# Matching a minibinder to a Nudix hydrolase surface

This site on a bacterial Nudix hydrolase domain-containing protein mixes nonpolar side chains with charges of both signs. The chemical problem for a binder, here a 94-residue miniprotein, is to cover the greasy patches without cutting charged groups off from water and leaving them unpaired. All structures and binding outcomes here are computed, and none has been checked by experiment.

Target sequence: MRHRVCAALIEEEQILMVELHTPSRTFWTLPGGGVENGETKEQAVVREVLEETHLHVTIERQLYEISINKGTETCFLVQRVANSAAPRLGIDPELPFDQQELRAVRFRPLKDLQDDPQIARLFTLL

Starting binder: NELLSAKLIILDEDVGDKLYYFVEVFDEDNEEIFEVEDDSDELDLPELEKGKTYNIFIWFADDETDDMSYIFARLRADGDNDLTVDKADAKRLR

Backbone model:
Amino acid sequence: MRHRVCAALIEEEQILMVELHTPSRTFWTLPGGGVENGETKEQAVVREVLEETHLHVTIERQLYEISINKGTETCFLVQRVANSAAPRLGIDPELPFDQQELRAVRFRPLKDLQDDPQIARLFTLL
Amino acid sequence: NELLSAKLIILDEDVGDKLYYFVEVFDEDNEEIFEVEDDSDELDLPELEKGKTYNIFIWFADDETDDMSYIFARLRADGDNDLTVDKADAKRLR
């Protein structure tokens, strides 16, 4: 059973995203990852945002939770702690240097993302 | 207004894998009109009003890894409303 979380951090009509590069494809997605043993979903999303983007966030509210058979995806609306520095690309410490998948982190304009499956789903909630 | 039949058809290259998905359909006003969890490669969607546009979200779970992915489709209801999607095109979550 796998529980995943992701974060929607929206500022000035832009949303924070990370770019992943895998052997098969390159794509943008929301910061996030799996919930670890002994942490809540809320703790996991804060940890994942910090690990991947170096931003400290607090949770405003849950946006959605989807459960399919063996897995769960929960998305949270988050906000940056006041006086935060700009986002910086993180490293997955569990992976070797030549297997790192994260390539970029930045705020992307929502107006350019209306057909992105992940972002389009958020528009029904905001 | 005229109501039209509609069907979702899911192409899945991994013939031996079980297909697990969750479908959500939203109307033009972002109101959810349909949701179902299913494992069939064909699913009857609710009847749609001719001339209206619908936002359809299909969430997949990998049978072996529990990794999730999803497809977004925008469908304007007209003549033939069979929506065919290929699971291989789904956006993977990290």
């Amino acid at each position: 059973m796998r529980h995943r979380v992701c974060a929607a951090l929206i500022e000035e009509e832009q949303i924070l995203m990370v770019e992943l590069h895998t052997p098969s494809r390159t794509f943008w997605t929301l910061p996030g990852g799996g919930v670890e043993n002994g942490e809540t979903k809320e703790q996991a999303v804060v940890r994942e945002v910090l690990e991947e983007t170096h931003l400290h966030v607090t949770i405003e509210r849950q946006l959605y939770e989807i459960s399919i058979n063996k897995g769960t995806e929960t998305c949270f609306l988050v906000q940056r702690v006041a006086n935060s520095a700009a986002p910086r690309l993180g490293i997955d410490p569990e992976l070797p240097f030549d297997q790192q998948e994260l390539r970029a982190v930045r705020f992307r304009p929502l107006k350019d993302l209306q057909d992105d499956p992940q972002i389009a789903r958020l528009f029904t909630l905001l | 207004n005229e109501l039209l039949s509609a069907k979702l058809i899911i192409l899945d290259e991994d013939v031996g894998d079980k297909l697990y998905y969750f479908v959500e359909v939203f109307d033009e006003d972002n109101e959810e009109i349909f949701e179902v969890e299913d494992d069939s490669d064909e699913l009857d969607l609710p009847e749609l009003e001719k001339g209206k546009t619908y936002n359809i979200f299909i969430w997949f779970a990998d049978d072996e890894t529990d990794d999730m992915s999803y497809i977004f489709a925008r469908l304007r209801a007209d003549g033939d409303n069979d929506l065919t999607v290929d699971k291989a095109d789904a956006k993977r979550l990290r």

Each candidate makes one substitution in the parent, the best binder design up to that point.

## The binder's later strands and their loops

What does lysine in place of Asn55, on strand 5, do to binding?

Prediction: The candidate is predicted to bind far better and becomes the parent. Neither side chain keeps steady contact with the target. Elsewhere, binder Arg92 settles against target Arg25, while binder Met68 and Leu93 lose target Ile66 and Glu73, respectively. These shifts do not readily explain the gain.

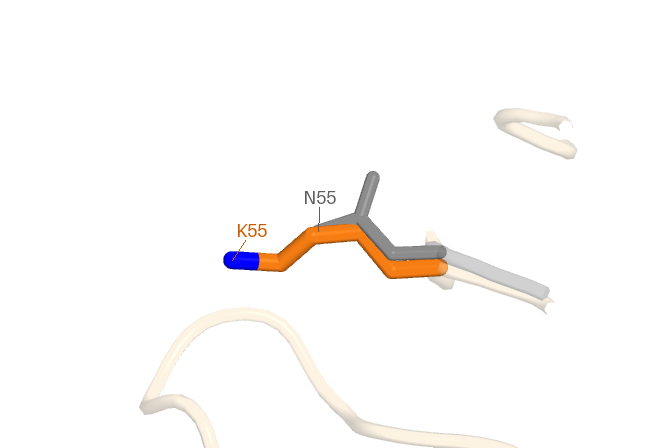
Lysine (orange) in place of Asn55 (gray), with no target residue, otherwise shown in blue, near enough to draw. Here and below, any dashes link polar atoms that lie close in one sampled model; a bond that most other predictions lack is treated as absent in the text.

How does leucine in place of Arg92, in the C-terminal loop, fare?

Prediction: Predicted binding is essentially unchanged, so Arg92 stays. The arginine lies against the similarly charged target Arg25, whereas leucine only grazes target Phe27. Relief from repulsion may be offset by the lost packing.

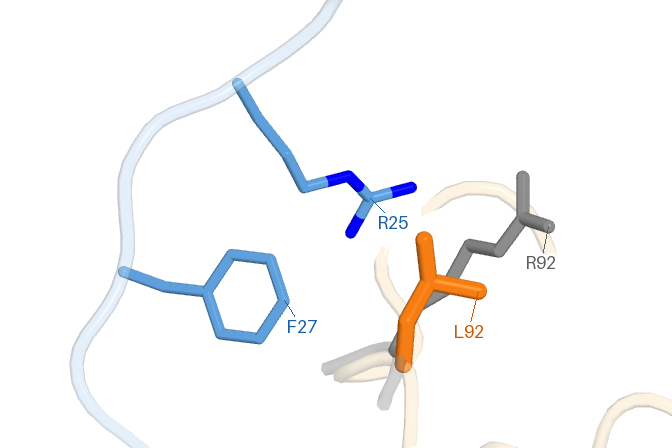
Leucine in place of Arg92, with target Arg25 and Phe27.

What follows from leucine in place of Arg74, on strand 6?

Prediction: This substitution is expected to reduce affinity sharply and is dropped. Arg74 forms a salt bridge with target Asp115, and with leucine the binder cannot be placed reliably. The charge pair probably helps anchor it.

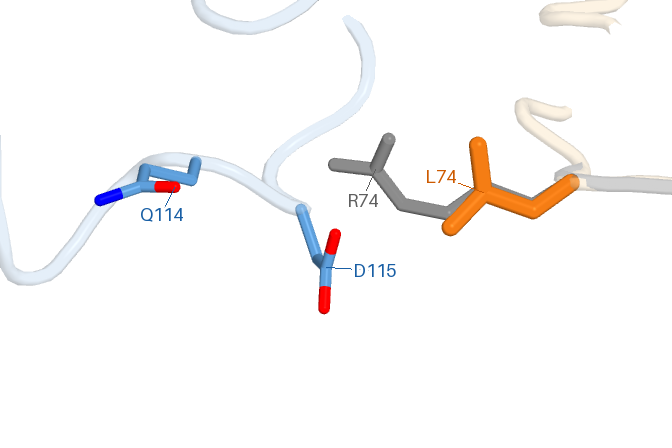
Leucine in place of Arg74, overlaid on the parent's pose, with target Gln114 and Asp115.

What is the effect of serine in place of Thr65, in a loop?

Prediction: Expected affinity is about the same, and the parent stands. Threonine only brushes target Arg2 and serine has no lasting contact, so the extra methyl group seems to contribute little.

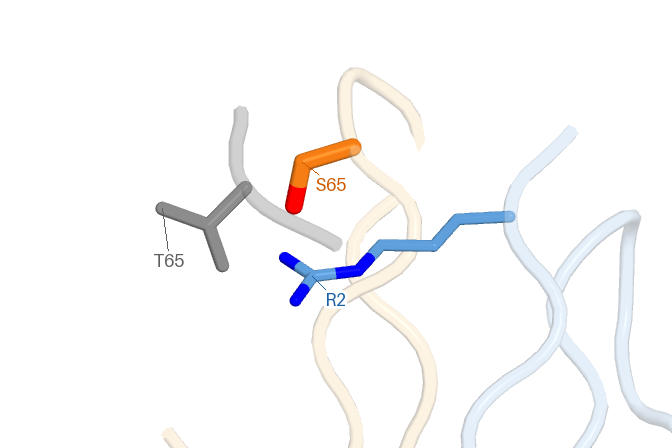
Serine in place of Thr65, with target Arg2.

How does phenylalanine in place of Ala61, on strand 5, compare?

Prediction: Predicted binding is improved, and Phe61 is carried forward. Alanine reaches only target Ile68, while the ring also meets Arg2, Asn69, Lys70 and Gly71. It plausibly covers a stretch of target surface that a methyl group leaves open.

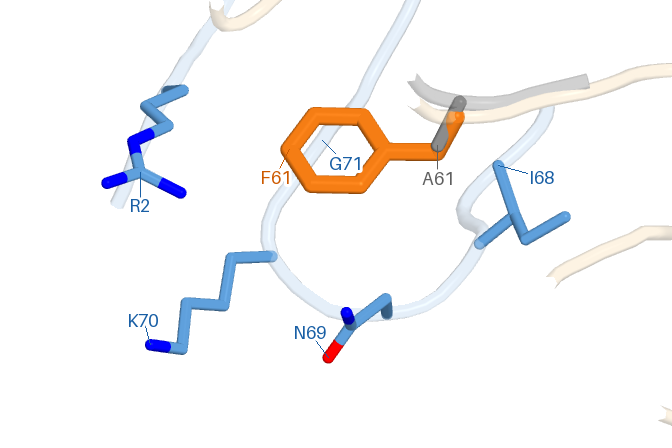
Phenylalanine in place of Ala61, with target Arg2 and Ile68 through Gly71.

## Binder strand 2 and the surrounding positions

What happens with alanine in place of Tyr21, on strand 2?

Prediction: The candidate is predicted to bind about as well as the parent, which is retained. Either side chain makes only glancing contact with target Ile68. Binder Tyr20 and Glu37 lose their packing against that residue, apparently at little cost.

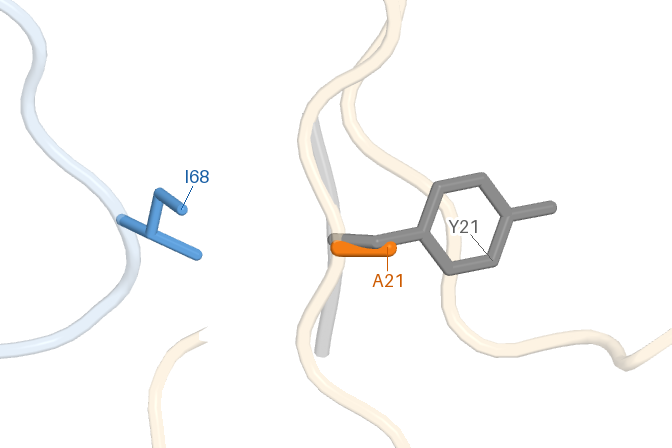
Alanine in place of Tyr21, with target Ile68.

How does binding respond to leucine in place of Glu24, on the same strand?

Prediction: Predicted binding is greatly reduced, so Glu24 stays. Its carboxylate makes a salt bridge with target Arg121, and the leucine candidate has no dependable binding geometry. Since binder aromatic rings flank that arginine, a countercharge may be especially valuable there.

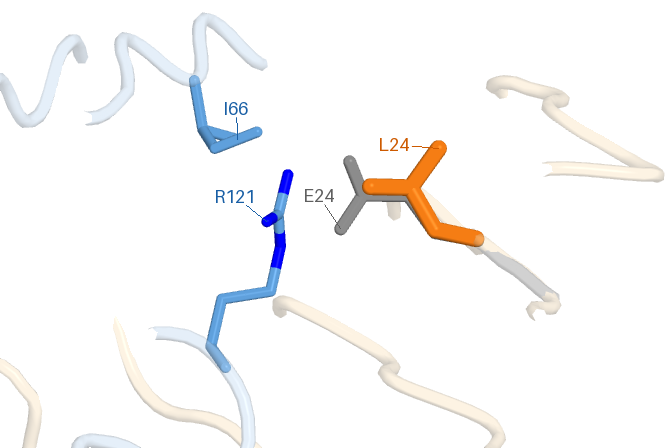
Leucine in place of Glu24, overlaid on the parent's pose, with target Ile66 and Arg121.

What comes of glutamate in place of Asp66, on strand 6?

Prediction: Computed binding hardly moves, and Asp66 is kept. Aspartate rests against target Arg2 in a salt bridge, whereas the longer glutamate merely skims it. This particular charge pair appears to matter little.

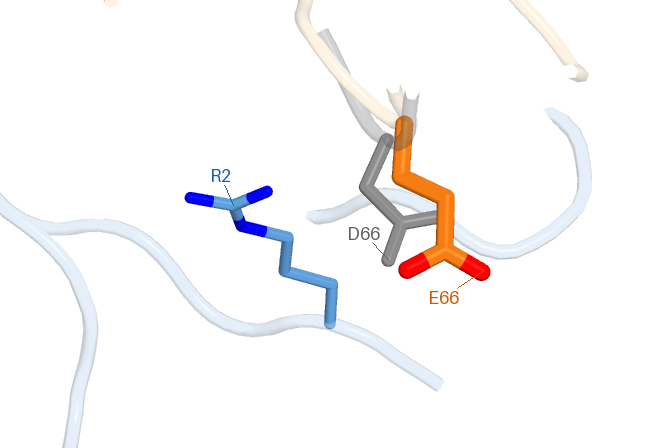
Glutamate in place of Asp66, with target Arg2.

How does tryptophan in place of Phe26, on strand 2, fare?

Prediction: The candidate is predicted to bind worse and is set aside. Phenylalanine lies against target Arg121 and Thr124, but tryptophan keeps only Thr124. Among other shifts, binder Asn30 loses target Thr124 and binder Trp59 loses target Tyr64. The larger ring may fit poorly against the target helix.

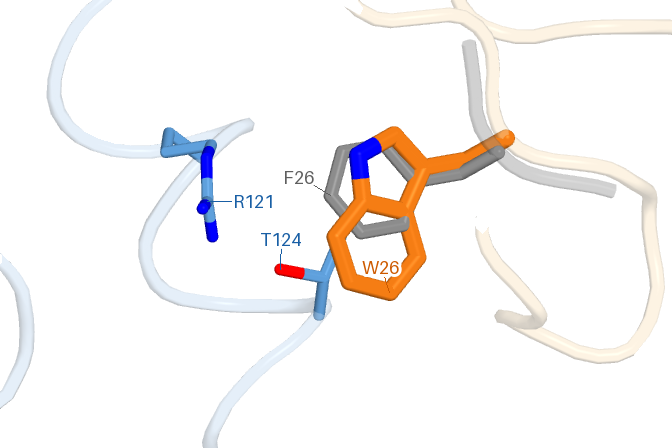
Tryptophan in place of Phe26, with target Arg121 and Thr124.

What does alanine in place of Asp17, in a loop, do?

Prediction: Predicted binding is effectively unchanged, leaving the parent as it is. Neither residue engages the target steadily, which fits the indifference to losing this charge.

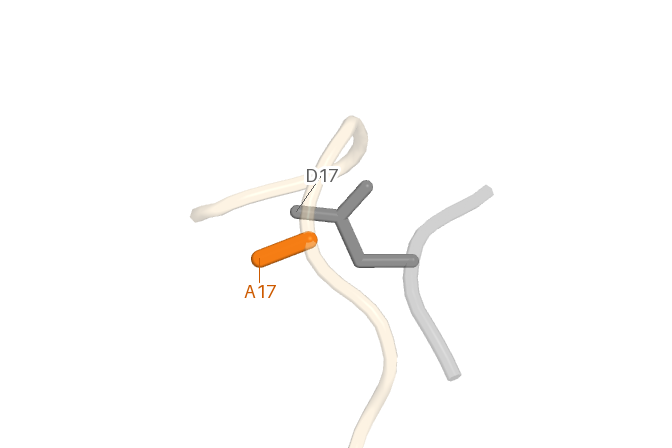
Alanine in place of Asp17, with no target residue near enough to draw.

What is the effect of arginine in place of Phe26?

Prediction: It is expected to reduce affinity, and Phe26 remains. Arginine still touches target Thr124, but where the ring lay against target Arg121 it brings a like charge. Arginine and tryptophan both give up that packing, which suggests a shared cause, with repulsion a possible extra cost here.

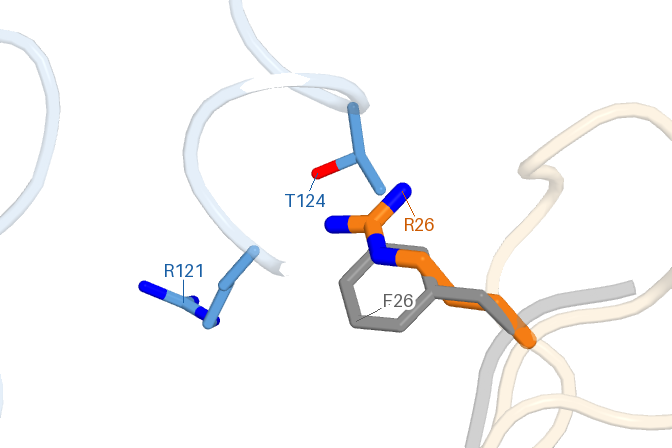
Arginine in place of Phe26, with target Arg121 and Thr124.

How does threonine in place of Asn30, in the loop after strand 2, compare?

Prediction: Predicted binding is reduced, so Asn30 stays. Asparagine sits against target Thr124, which the shorter, branched threonine scarcely reaches. New hydrogen bonds from binder Tyr70 to target Tyr64 and Glu73 apparently do not compensate.

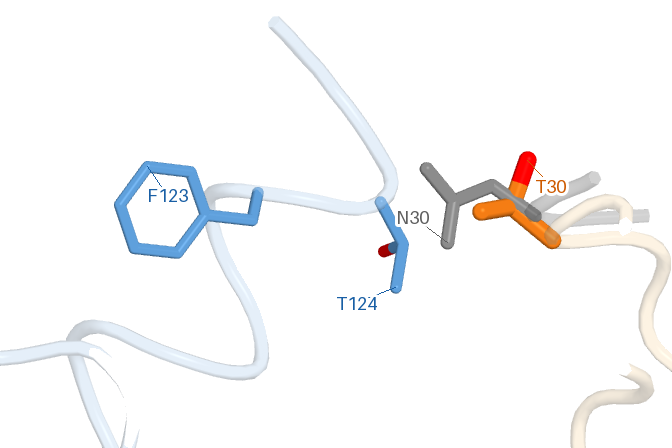
Threonine in place of Asn30, with target Phe123 and Thr124.

## The nonpolar face of binder strands 5 and 6

What follows from proline in place of Phe61, on strand 5?

Prediction: The candidate is predicted to bind far worse and is discarded. The parent's ring spans target Arg2 and Ile68 through Gly71, while proline yields no trustworthy placement. Even small alanine supports a modelled complex, so proline's constrained backbone and missing amide hydrogen may be disturbing the strand.

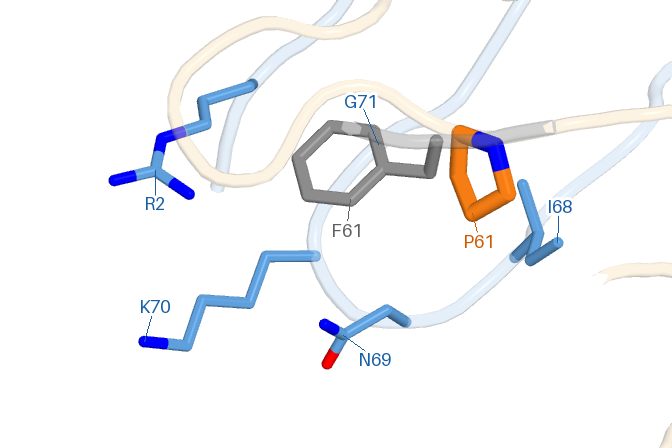
Proline in place of Phe61, overlaid on the parent's pose, with target Arg2 and Ile68 through Gly71.

What happens with isoleucine in place of Phe72, on strand 6?

Prediction: Expected affinity falls, and Phe72 is retained. The ring covers target Asp115, Pro117 and Ala120, whereas isoleucine holds only Pro117. Nonpolar character alone seems insufficient without the ring's breadth.

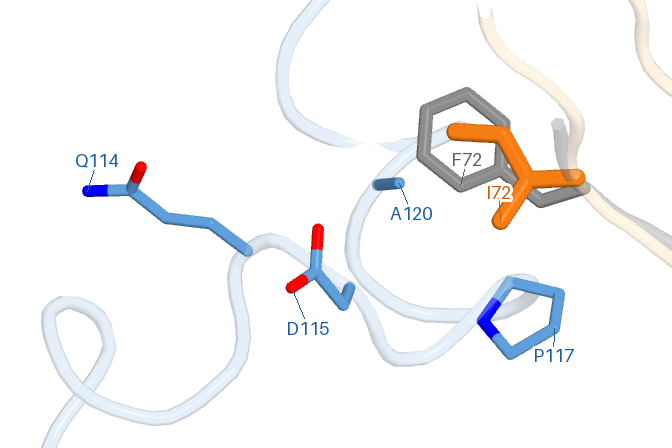
Isoleucine in place of Phe72, with target Gln114, Asp115, Pro117 and Ala120.

How does binding respond to threonine in place of Trp59, on strand 5?

Prediction: Predicted binding is about the same, so the parent keeps Trp59. Tryptophan meets target Tyr64, Ile66 and Arg121, and threonine only Ile66. Binder Met68 picks up target Ile66, but other packing is lost, and the contacts leave this tolerance largely unexplained.

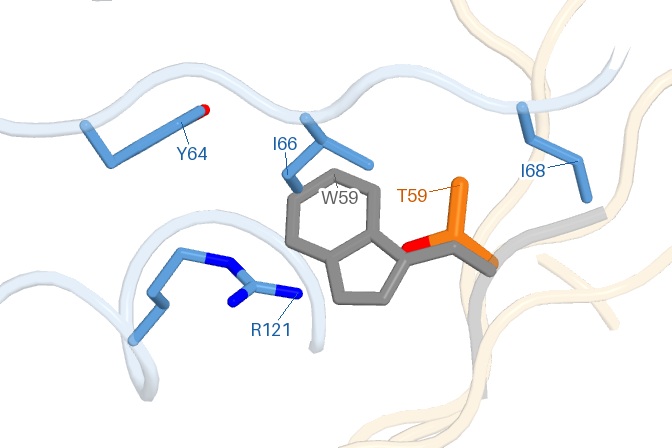
Threonine in place of Trp59, with target Tyr64, Ile66, Ile68 and Arg121.

What comes of isoleucine in place of Phe57, on the same strand?

Prediction: A large drop in affinity is expected, and Phe57 stays. Its ring lies along the target helix at Ala120, Arg121 and Thr124. With isoleucine the binder's placement becomes uncertain, perhaps because a branched side chain cannot supply that flat surface.

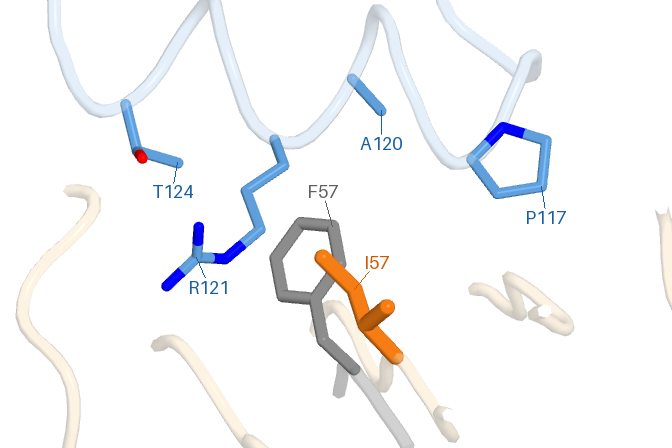
Isoleucine in place of Phe57, overlaid on the parent's pose, with target Pro117, Ala120, Arg121 and Thr124.

What does isoleucine in place of Tyr70, on strand 6, do?

Prediction: Predicted binding is greatly improved, and this candidate becomes the parent. Tyrosine contacts target Pro117 and Gln118, hydrogen bonding to the latter, while isoleucine keeps only Pro117. Lost contacts do not explain a gain, but a compact, strand-favoring residue may let the surfaces seat more comfortably.

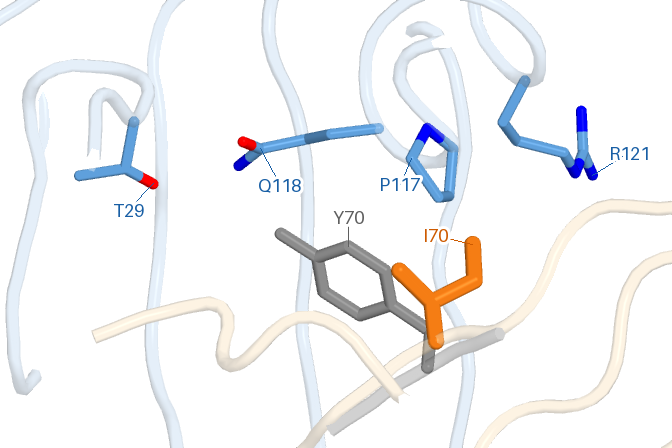
Isoleucine in place of Tyr70, with target Thr29, Pro117, Gln118 and Arg121.

How does tryptophan in place of Ile70 fare?

Prediction: The candidate is predicted to bind worse, so Ile70 remains. Tryptophan keeps target Pro117 and adds Tyr64, Gln118 and Arg121. Both aromatic residues touch more of the target than isoleucine yet fare worse, which suggests that bulk is unwelcome here.

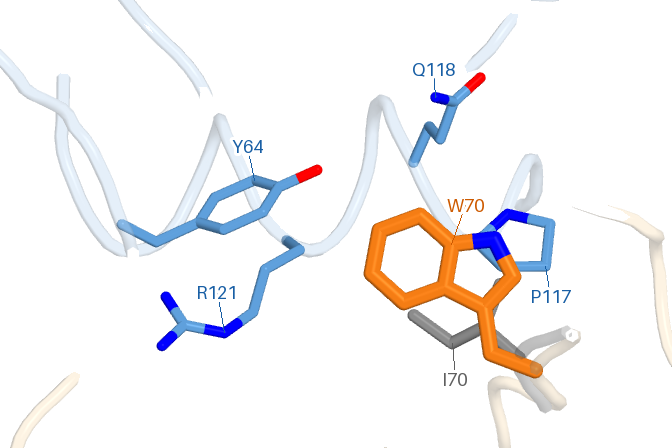
Tryptophan in place of Ile70, with target Tyr64, Pro117, Gln118 and Arg121.

What is the effect of glutamate in place of Phe57?

Prediction: It is expected to reduce affinity severely and is not kept. No convincing complex emerges to replace the one in which the ring covers target Ala120, Arg121 and Thr124. Glutamate could in principle pair with that arginine, but as with isoleucine, losing the aromatic surface is the likely cost.

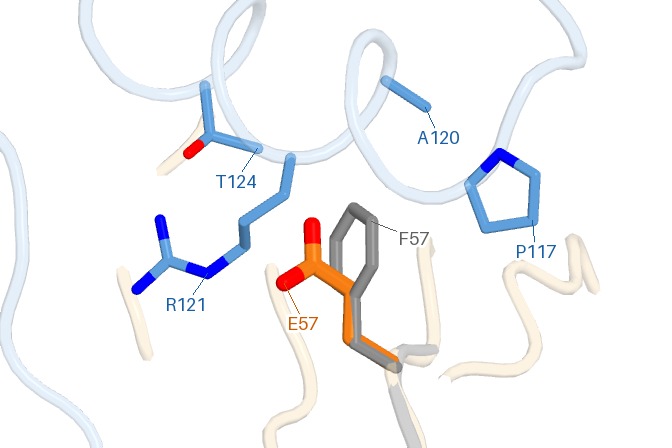
Glutamate in place of Phe57, overlaid on the parent's pose, with target Pro117, Ala120, Arg121 and Thr124.

## The interface as a whole

The best design carries lysine in place of Asn55, phenylalanine in place of Ala61 and isoleucine in place of Tyr70. It is predicted to bind far better than the start, through a confidently modelled interface.

Final binder: NELLSAKLIILDEDVGDKLYYFVEVFDEDNEEIFEVEDDSDELDLPELEKGKTYKIFIWFFDDETDDMSIIFARLRADGDNDLTVDKADAKRLR

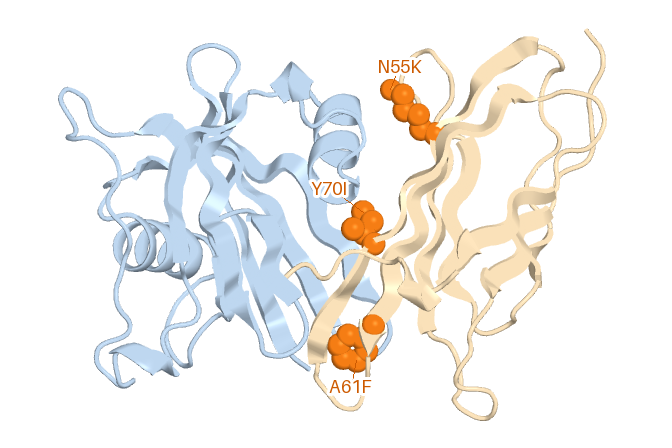
The final complex, with the target pale blue, the binder pale orange and side chains that differ from the start as orange spheres.

The predictions favor a nonpolar binder face against the target helix from Pro117 to Thr124: phenylalanine at positions 26, 72 and especially 57, compact isoleucine at 70, and asparagine alongside at 30. They also favor an acid at binder position 24 for target Arg121, a base at 74 for target Asp115, and a ring at 61 over target Ile68 through Gly71. Lysine is preferred to asparagine at binder position 55, although it makes no steady contact.

Binder positions 17, 21, 59, 65, 66 and 92 tolerate the substitution tried at each. The predictions argue against leucine at 24 or 74, proline at 61, large aromatics at 70, and exchanging the helix-facing phenylalanines for the branched, charged or bulkier side chains tried.